Side-chain replacements in a minibinder against CpmH

The target was the carbapenem biosynthesis protein CpmH from Symbiopectobacterium.

Target sequence: MLLLLSWVALFPSSLWAQPTNSDYQRALRDYFSVEPAHCLGVKQWPVYSHAQDAPWITGRMQALVDAGLAWETRQGENIVYQLTPEAEPMWRTAGDLCFGRMKLNSIITIEPVAQGIKAVYFTYRLTQLAPWANNASLRFAFSEADNLIAGSTKTRYSATFRITKQGKLMLHSPPIPIELDF

Starting binder sequence: MNDRDRRQLRRDLRKALRKARGGELSSFQRKYLRKLRRIAKWLLRNPRAREDDFHEAMYLLRMIAYMDDSRDSRRRFRRYFRDLLRRLVRRYR

In silico complex, binder last:
């Protein structure tokens, strides 16, 4: 009789509430499904530029010209940058020049980091990539875009989740990159 | 200024330093990369650092890492670097 009672005690309720790998995949997919698109951050048009502007500003504008998103005209001592007819609808729709969206690529590992909290290590895939985003001048001048494109399927991210008593996942810390080794 | 800009500056610095360790940079490029490294580390420690200074440091890091070693390229880079230093001194004392 004592042996039968000890067998019942070997099945803790927490084992029945543990989220699976598929639950973490679904949680990350849901997170990225509402994540806004990644954009260059060039929201105001037209852009007026002086010869004395810092090189990162003029370099970015020239990269947009090289990528076919803008054209330049001289107006006295200034250069005026305007969106091309091809780029204007995209800007009008989004208020910016958006180049892609992050999606979950794969989970690397899931580790406990505190009571009821798991860290999920994963890679992302950059999807819906605008054809112009691969332009070499643009990637040189827009460091974040270059890093996101280059890091697709490679850069490791982490997020943490709290597990409720009902076994549901709640985001505890949002996805951030944990290593920028390329 | 946000954590994203700080992470991007760190990444660009690491990429440039890796290129230098691979023996891919001229002596001019290595000299100015050392100078930019000091500026980048200072910007990263400064909570009042402005967003546009991060963008310029990132741009100059990419320029020094990928420029040709022509006289025109070196002259242009020296001008940009001097202008950055002058602005940082004025803006942050």

Every structure described here, and every gain, loss or lack of effect, was computed rather than measured.

In the first round, with Arg18 to Gln in the binder's first helix, predicted binding came out about equal to that of the starting design. The arginine had rested against the target's Phe182, whereas the shorter glutamine made no lasting contact, so that interaction probably contributed little. The starting design remained the parent, the best design so far and the one on which the next replacement was made.

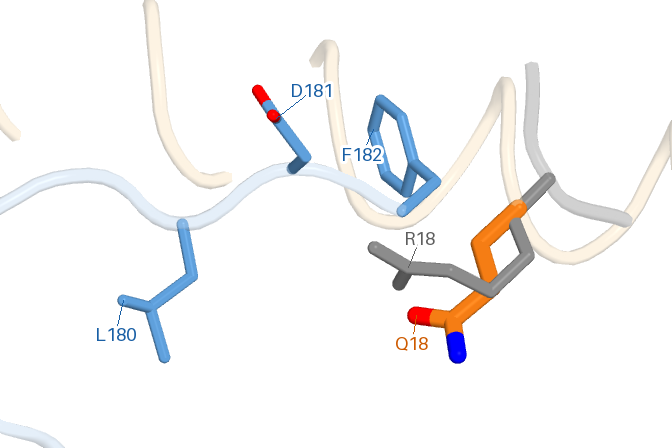
Arg18 to Gln near the target's Leu180, Asp181 and Phe182, with the old side chain in gray, the new one in orange and target residues in blue. Throughout, dashed lines are the polar contacts of just the one model drawn; only those that persist from model to model count as bonds in the text.

Glu56 to Thr, in the binder's third helix, was a large loss for predicted binding. Glutamate had lain against the target's Trp56, but threonine only grazed that ring and the nearby Ala54. The binder's Tyr59 also lost contact with the target's Ala141. Glutamate has methylene groups that can cover an aromatic face, and a short, branched side chain probably lacked the reach to do so.

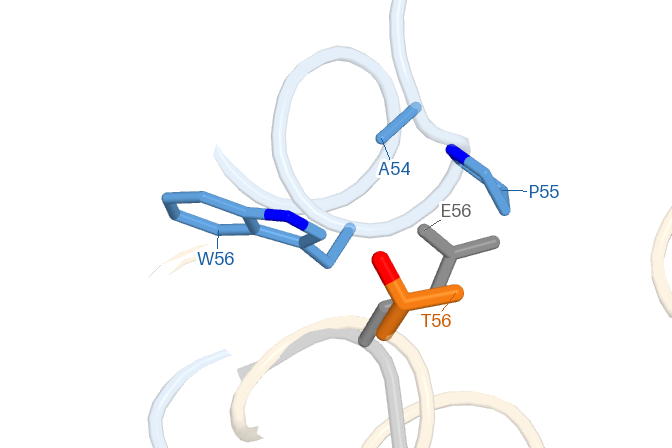
Glu56 to Thr, with the target's Ala54, Pro55 and Trp56.

According to the structural model, Arg4 to Lys, near the start of the first helix, left binding essentially unaffected. Both side chains leaned on the target's Glu144 and formed a salt bridge with it, so either long, positive residue seemed to serve. The parent kept its arginine.

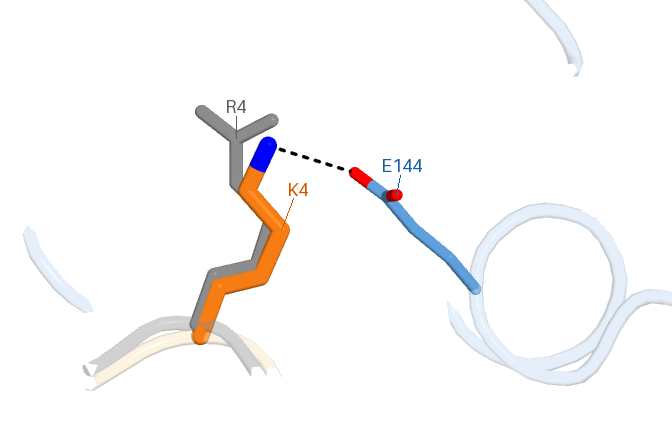
Arg4 to Lys beside the target's Glu144.

Tyr80 to Met, in the fourth helix, was likely a setback. Methionine still touched the target's Pro55, as tyrosine had, and the binder's Glu56 now reached that proline too, but the binder's Tyr59 came away from the target's Ala141. Aromatic rings stack well on proline, and a flexible methionine may have been a poorer substitute.

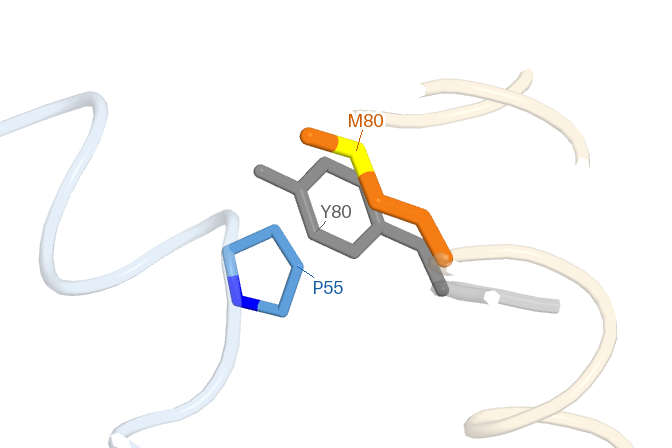
Tyr80 to Met next to the target's Pro55.

With His55 to Asp, in the third helix, modelled binding came out far weaker than for the parent. On contacts alone one might have guessed otherwise, because aspartate kept histidine's contact with the target's Trp56 and added a salt bridge to the target's Arg60. Perhaps the histidine ring suited the tryptophan much better than a small carboxylate, which is costly to strip of water.

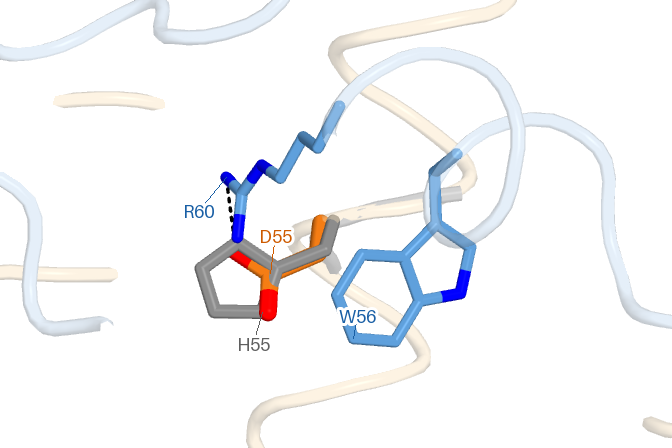
His55 to Asp, with the target's Trp56 and Arg60.

The next round combined Arg7 to Lys in the first helix with Glu56 to Leu in the third, and the pair was a large predicted loss. In the parent, these residues had met the target's Pro177 and Trp56, respectively. The variant could not be placed reliably on the target, so there were no new contacts to interpret, and neither replacement could be blamed individually.

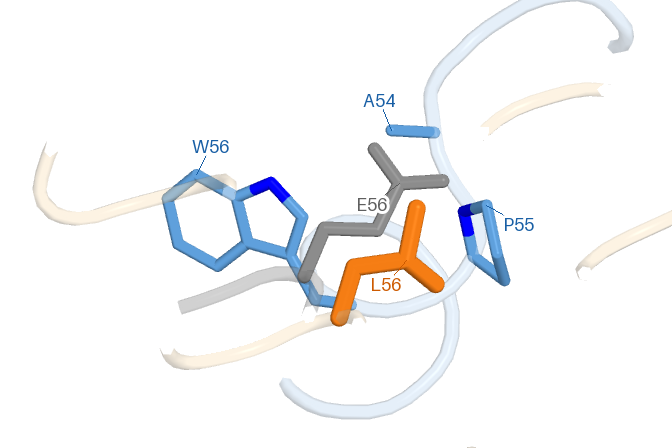
Glu56 to Leu, with the variant superposed on the parent's pose, near the target's Ala54, Pro55 and Trp56.

According to the model, Arg7 to Lys together with Leu60 to Met, in the third helix, sharply decreased binding. Lysine touched the target's Pro177 just as arginine had, and neither residue at binder position 60 engaged the target steadily, so the contacts did not explain the drop. Lys7 was common to this round and the previous one, which made it a suspect, but it was never tested alone.

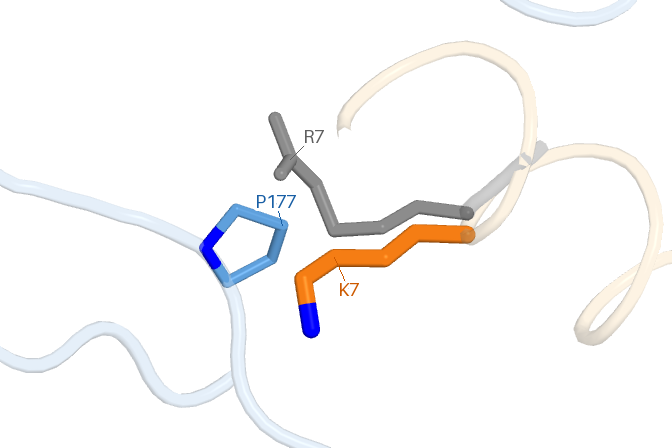
Arg7 to Lys beside the target's Pro177.

Gln8 to Met, in the first helix, was likely a step backward. Glutamine had sat against the target's Glu144 and Asn147, hydrogen bonding to the latter, whereas methionine turned to the target's Pro177. Its neighbours rearranged as well. The binder's Arg7 left Pro177, Arg11 exchanged Asn147 for a hydrogen bond to the backbone of the target's Ile178, and Lys15 gave up its salt bridge with the target's Asp146. New contacts from the binder's Arg4 to the target's Ile176, and from Lys15 to Asn147, apparently did not compensate.

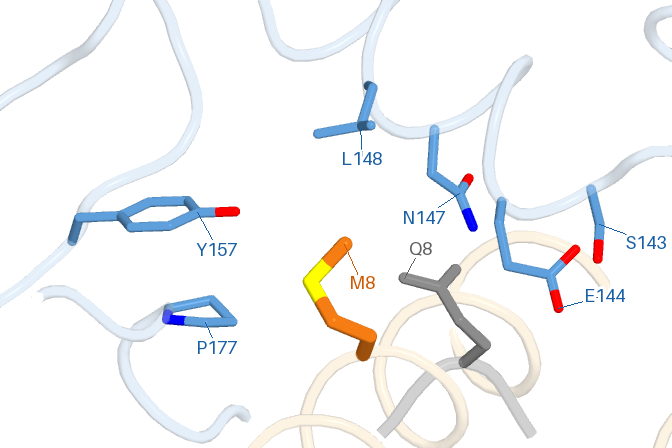
Gln8 to Met among the target's Ser143, Glu144, Asn147, Leu148, Tyr157 and Pro177.

With Arg7 to Phe, predicted binding came out stronger than for the parent. The ring kept the contact with the target's Pro177 and extended it to Glu179 in the same loop. A flat, nonpolar face plausibly fitted the proline better than a flexible, charged chain. In the third helix, the binder's Arg62 moved its hydrogen bond from the backbone of the target's Phe140 to that of Arg139. This variant became the parent.

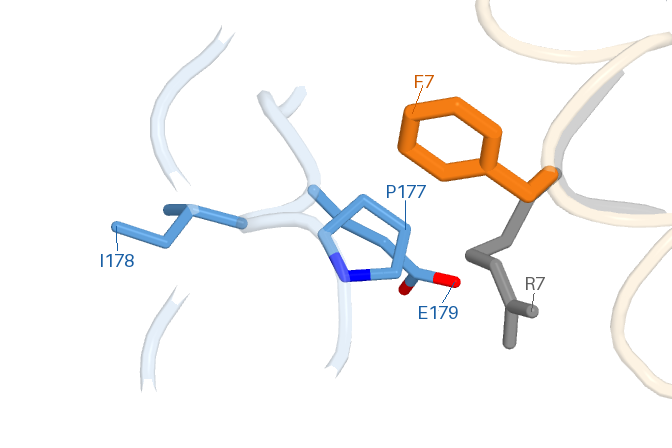
Arg7 to Phe along the target's Pro177, Ile178 and Glu179.

Gln8 to Met, repeated on the Phe7 parent, was a loss for computed binding. This time methionine stayed on the target helix, against Ser143, Glu144 and Asn147, but it could not reproduce glutamine's hydrogen bond to Asn147. The binder's His55 also slipped off the target's Arg60, which it touched in this parent. The two results together suggested that this polar patch preferred an amide to a nonpolar chain of similar size.

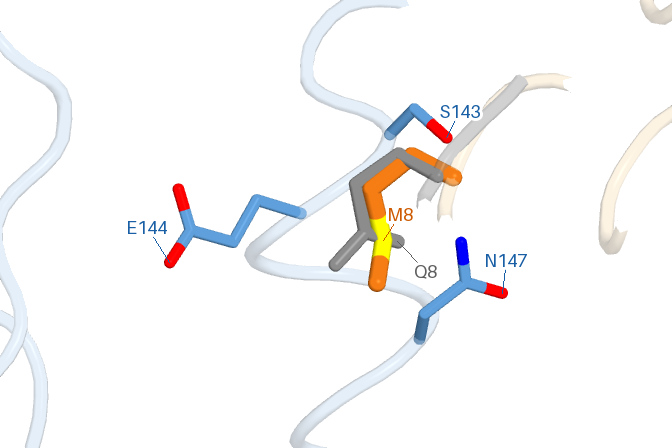
Gln8 to Met, with the target's Ser143, Glu144 and Asn147.

In the structural model, Leu17 to Phe, in the first helix, decreased binding. Neither side chain held a steady contact with the target, and the only gain was a backbone hydrogen bond between the binder's Asp52 and the target's Trp56. The interface offered no explanation, although the larger ring may have disturbed the binder's own packing.

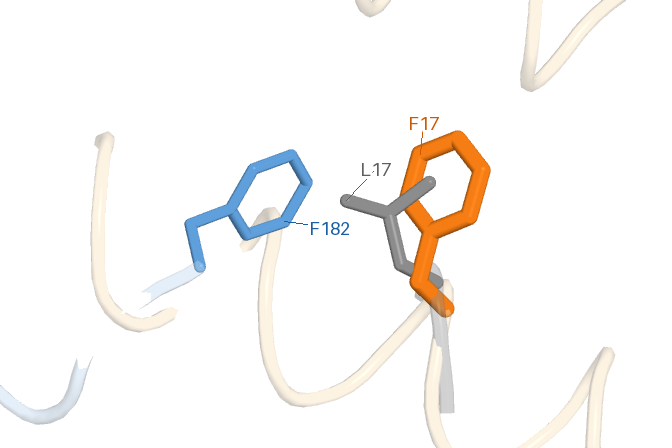
Leu17 to Phe in the vicinity of the target's Phe182.

Gln8 to Met combined with His55 to Asn was likely a major setback. Methionine lay against the target's Glu144 and Asn147, again without the hydrogen bond. Histidine had touched the target's Trp56 and Arg60 and hydrogen bonded to the arginine, while asparagine retained only the tryptophan contact. Since Met8 alone had cost less on the same parent, Asn55 probably added to the damage. That fitted the aspartate result, pointing to the histidine ring as the useful feature.

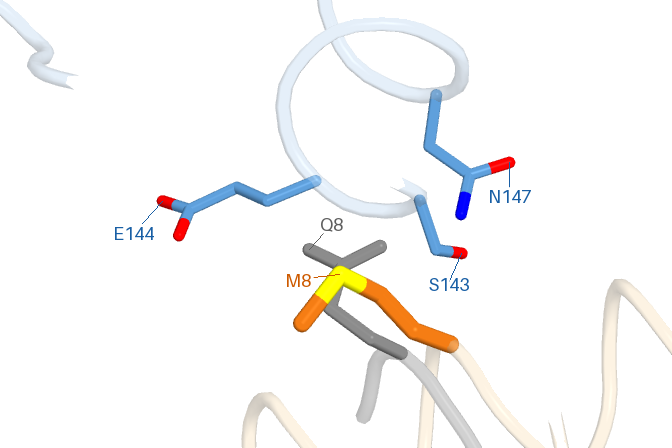
Gln8 to Met, from the double replacement, near the target's Ser143, Glu144 and Asn147.

With Asp12 to Gln, in the first helix, predicted binding came out far weaker than for the parent. Aspartate had hydrogen bonded to the target's Ser143 and Asn147, whereas glutamine made neither bond and settled against Glu144. The binder's Arg11 reached the target's Pro177, but its Arg4 and Arg10 lost their salt bridges to the target's Glu144 and Glu179, respectively. The short carboxylate may have helped seat the whole helix.

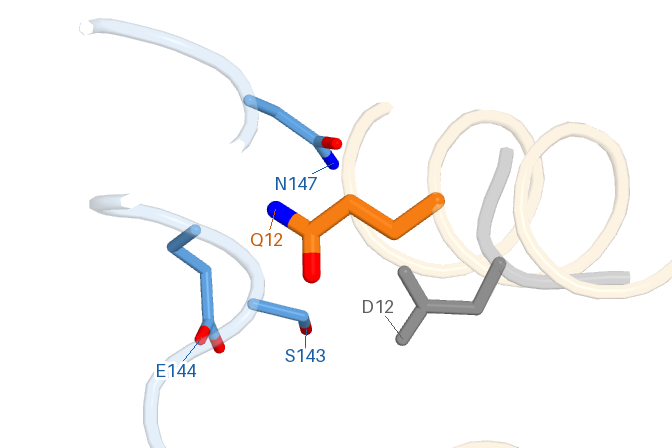
Asp12 to Gln, with the old binder superposed on the new pose, near the target's Ser143, Glu144 and Asn147.

Arg11 to Tyr in the first helix, together with Met58 to Val in the third, was a gain for predicted binding. Arginine had touched the target's Asn147 and hydrogen bonded to its Thr155, while tyrosine lay instead on the target's Pro177 and Leu180. Binder position 58 only brushed the target's Ser143, before and after. The binder shifted on the target, bringing Phe7 onto the target's Ile176.

The shift had apparent costs. The binder's Arg4 lost its salt bridge to the target's Glu144, Gln8 its hydrogen bond to Asn147, and Arg10 its packing against Glu179, while the binder's Asp12 moved up against the like-charged Glu144. Better nonpolar packing on the loop may have outweighed all this, but neither replacement was tested alone, so the credit belonged to the pair. Both were carried into the new parent.

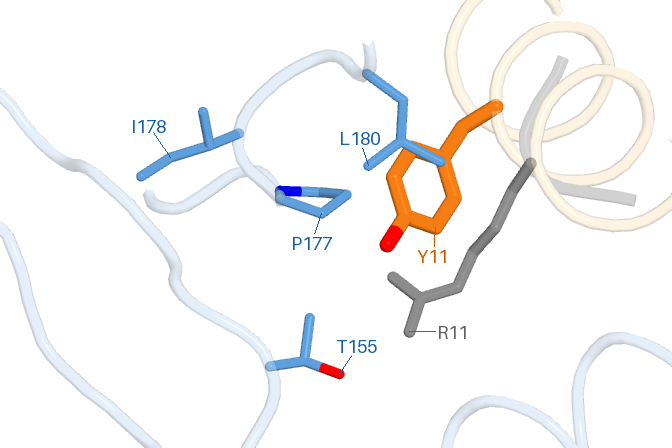
Arg11 to Tyr, with the old binder superposed on the new pose, near the target's Thr155, Pro177, Ile178 and Leu180.

According to the structural model, Glu56 to Asp decreased binding. Aspartate still touched the target's Trp56, and the binder's Asp52 gained a backbone hydrogen bond with that tryptophan, but the binder's Arg87 let go of the target's Ala54. The charge was unchanged, so, as with threonine, the shorter side chain seemed the likeliest cause.

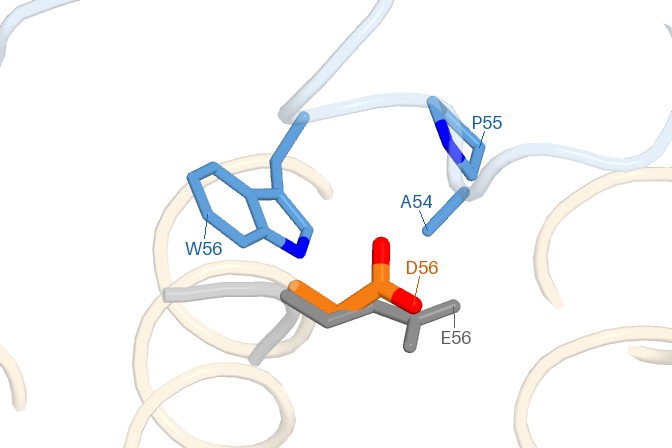
Glu56 to Asp, with the target's Ala54, Pro55 and Trp56.

Lys19 to Glu, in the first helix, was likely a wash. Reversing the charge removed a salt bridge with the target's Asp146 and left only a glancing contact with Asn147. Elsewhere, the binder's Arg4 gained hydrogen bonds to the target's Tyr31 and the backbone of Pro175, its Arg14 reached the target's Leu180, and its Met63 left the target's Phe140. Either these changes cancelled or the salt bridge was worth little. The parent was retained.

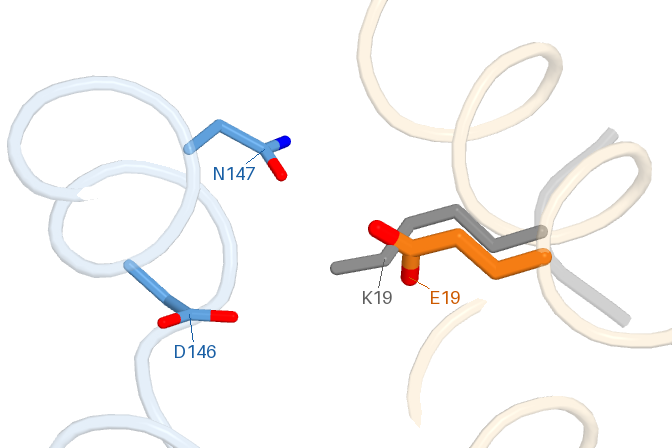
Lys19 to Glu near the target's Asp146 and Asn147.

The best design overall carried Arg7 to Phe, Arg11 to Tyr and Met58 to Val. It was predicted to bind far better than the starting design, with a confidently modelled interface.

Final binder sequence: MNDRDRFQLRYDLRKALRKARGGELSSFQRKYLRKLRRIAKWLLRNPRAREDDFHEAVYLLRMIAYMDDSRDSRRRFRRYFRDLLRRLVRRYR

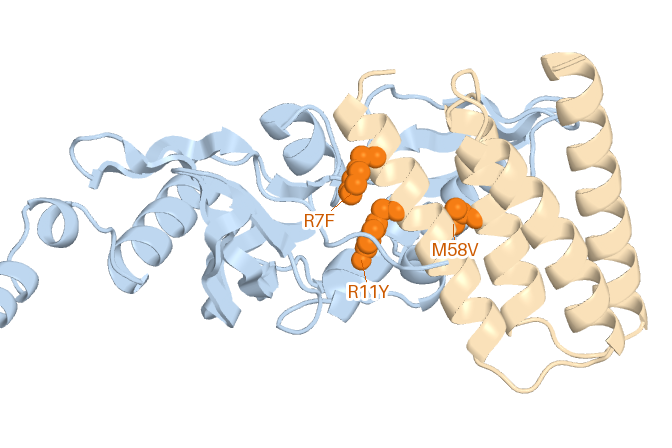
The whole final complex, with the target in pale blue, the binder in pale orange and the side chains that differ from the start as orange spheres.

Taken together, the predictions favored aromatic side chains facing the target's loop from Ile176 to Leu180, with Phe at binder position 7 and, as part of a pair with Val58, Tyr at position 11. Around the target's Pro55 and Trp56, they favored keeping the binder's His55, the full length of Glu56 and the ring of Tyr80. Against the polar face formed by the target's Ser143, Glu144 and Asn147, they favored Gln8 and Asp12 in the binder. The binder's Tyr59 spanned the target's Trp56 and Phe140, and Arg62, Met63 and Tyr66 also gathered around Phe140, with Arg62 pairing with the target's Asp146. These positions looked central, although none was varied.

The predictions argued against smaller side chains at binder positions 55 and 56, methionine at 8 or 80, glutamine at 12 and phenylalanine at 17, and they left lysine at 7 under suspicion. Positions 4, 18 and 19 tolerated the replacements tried. Adding a salt bridge did not ensure better predicted binding, nor did losing one necessarily weaken it, and this target appeared to reward well-fitted rings and short polar contacts more than extra charge pairs.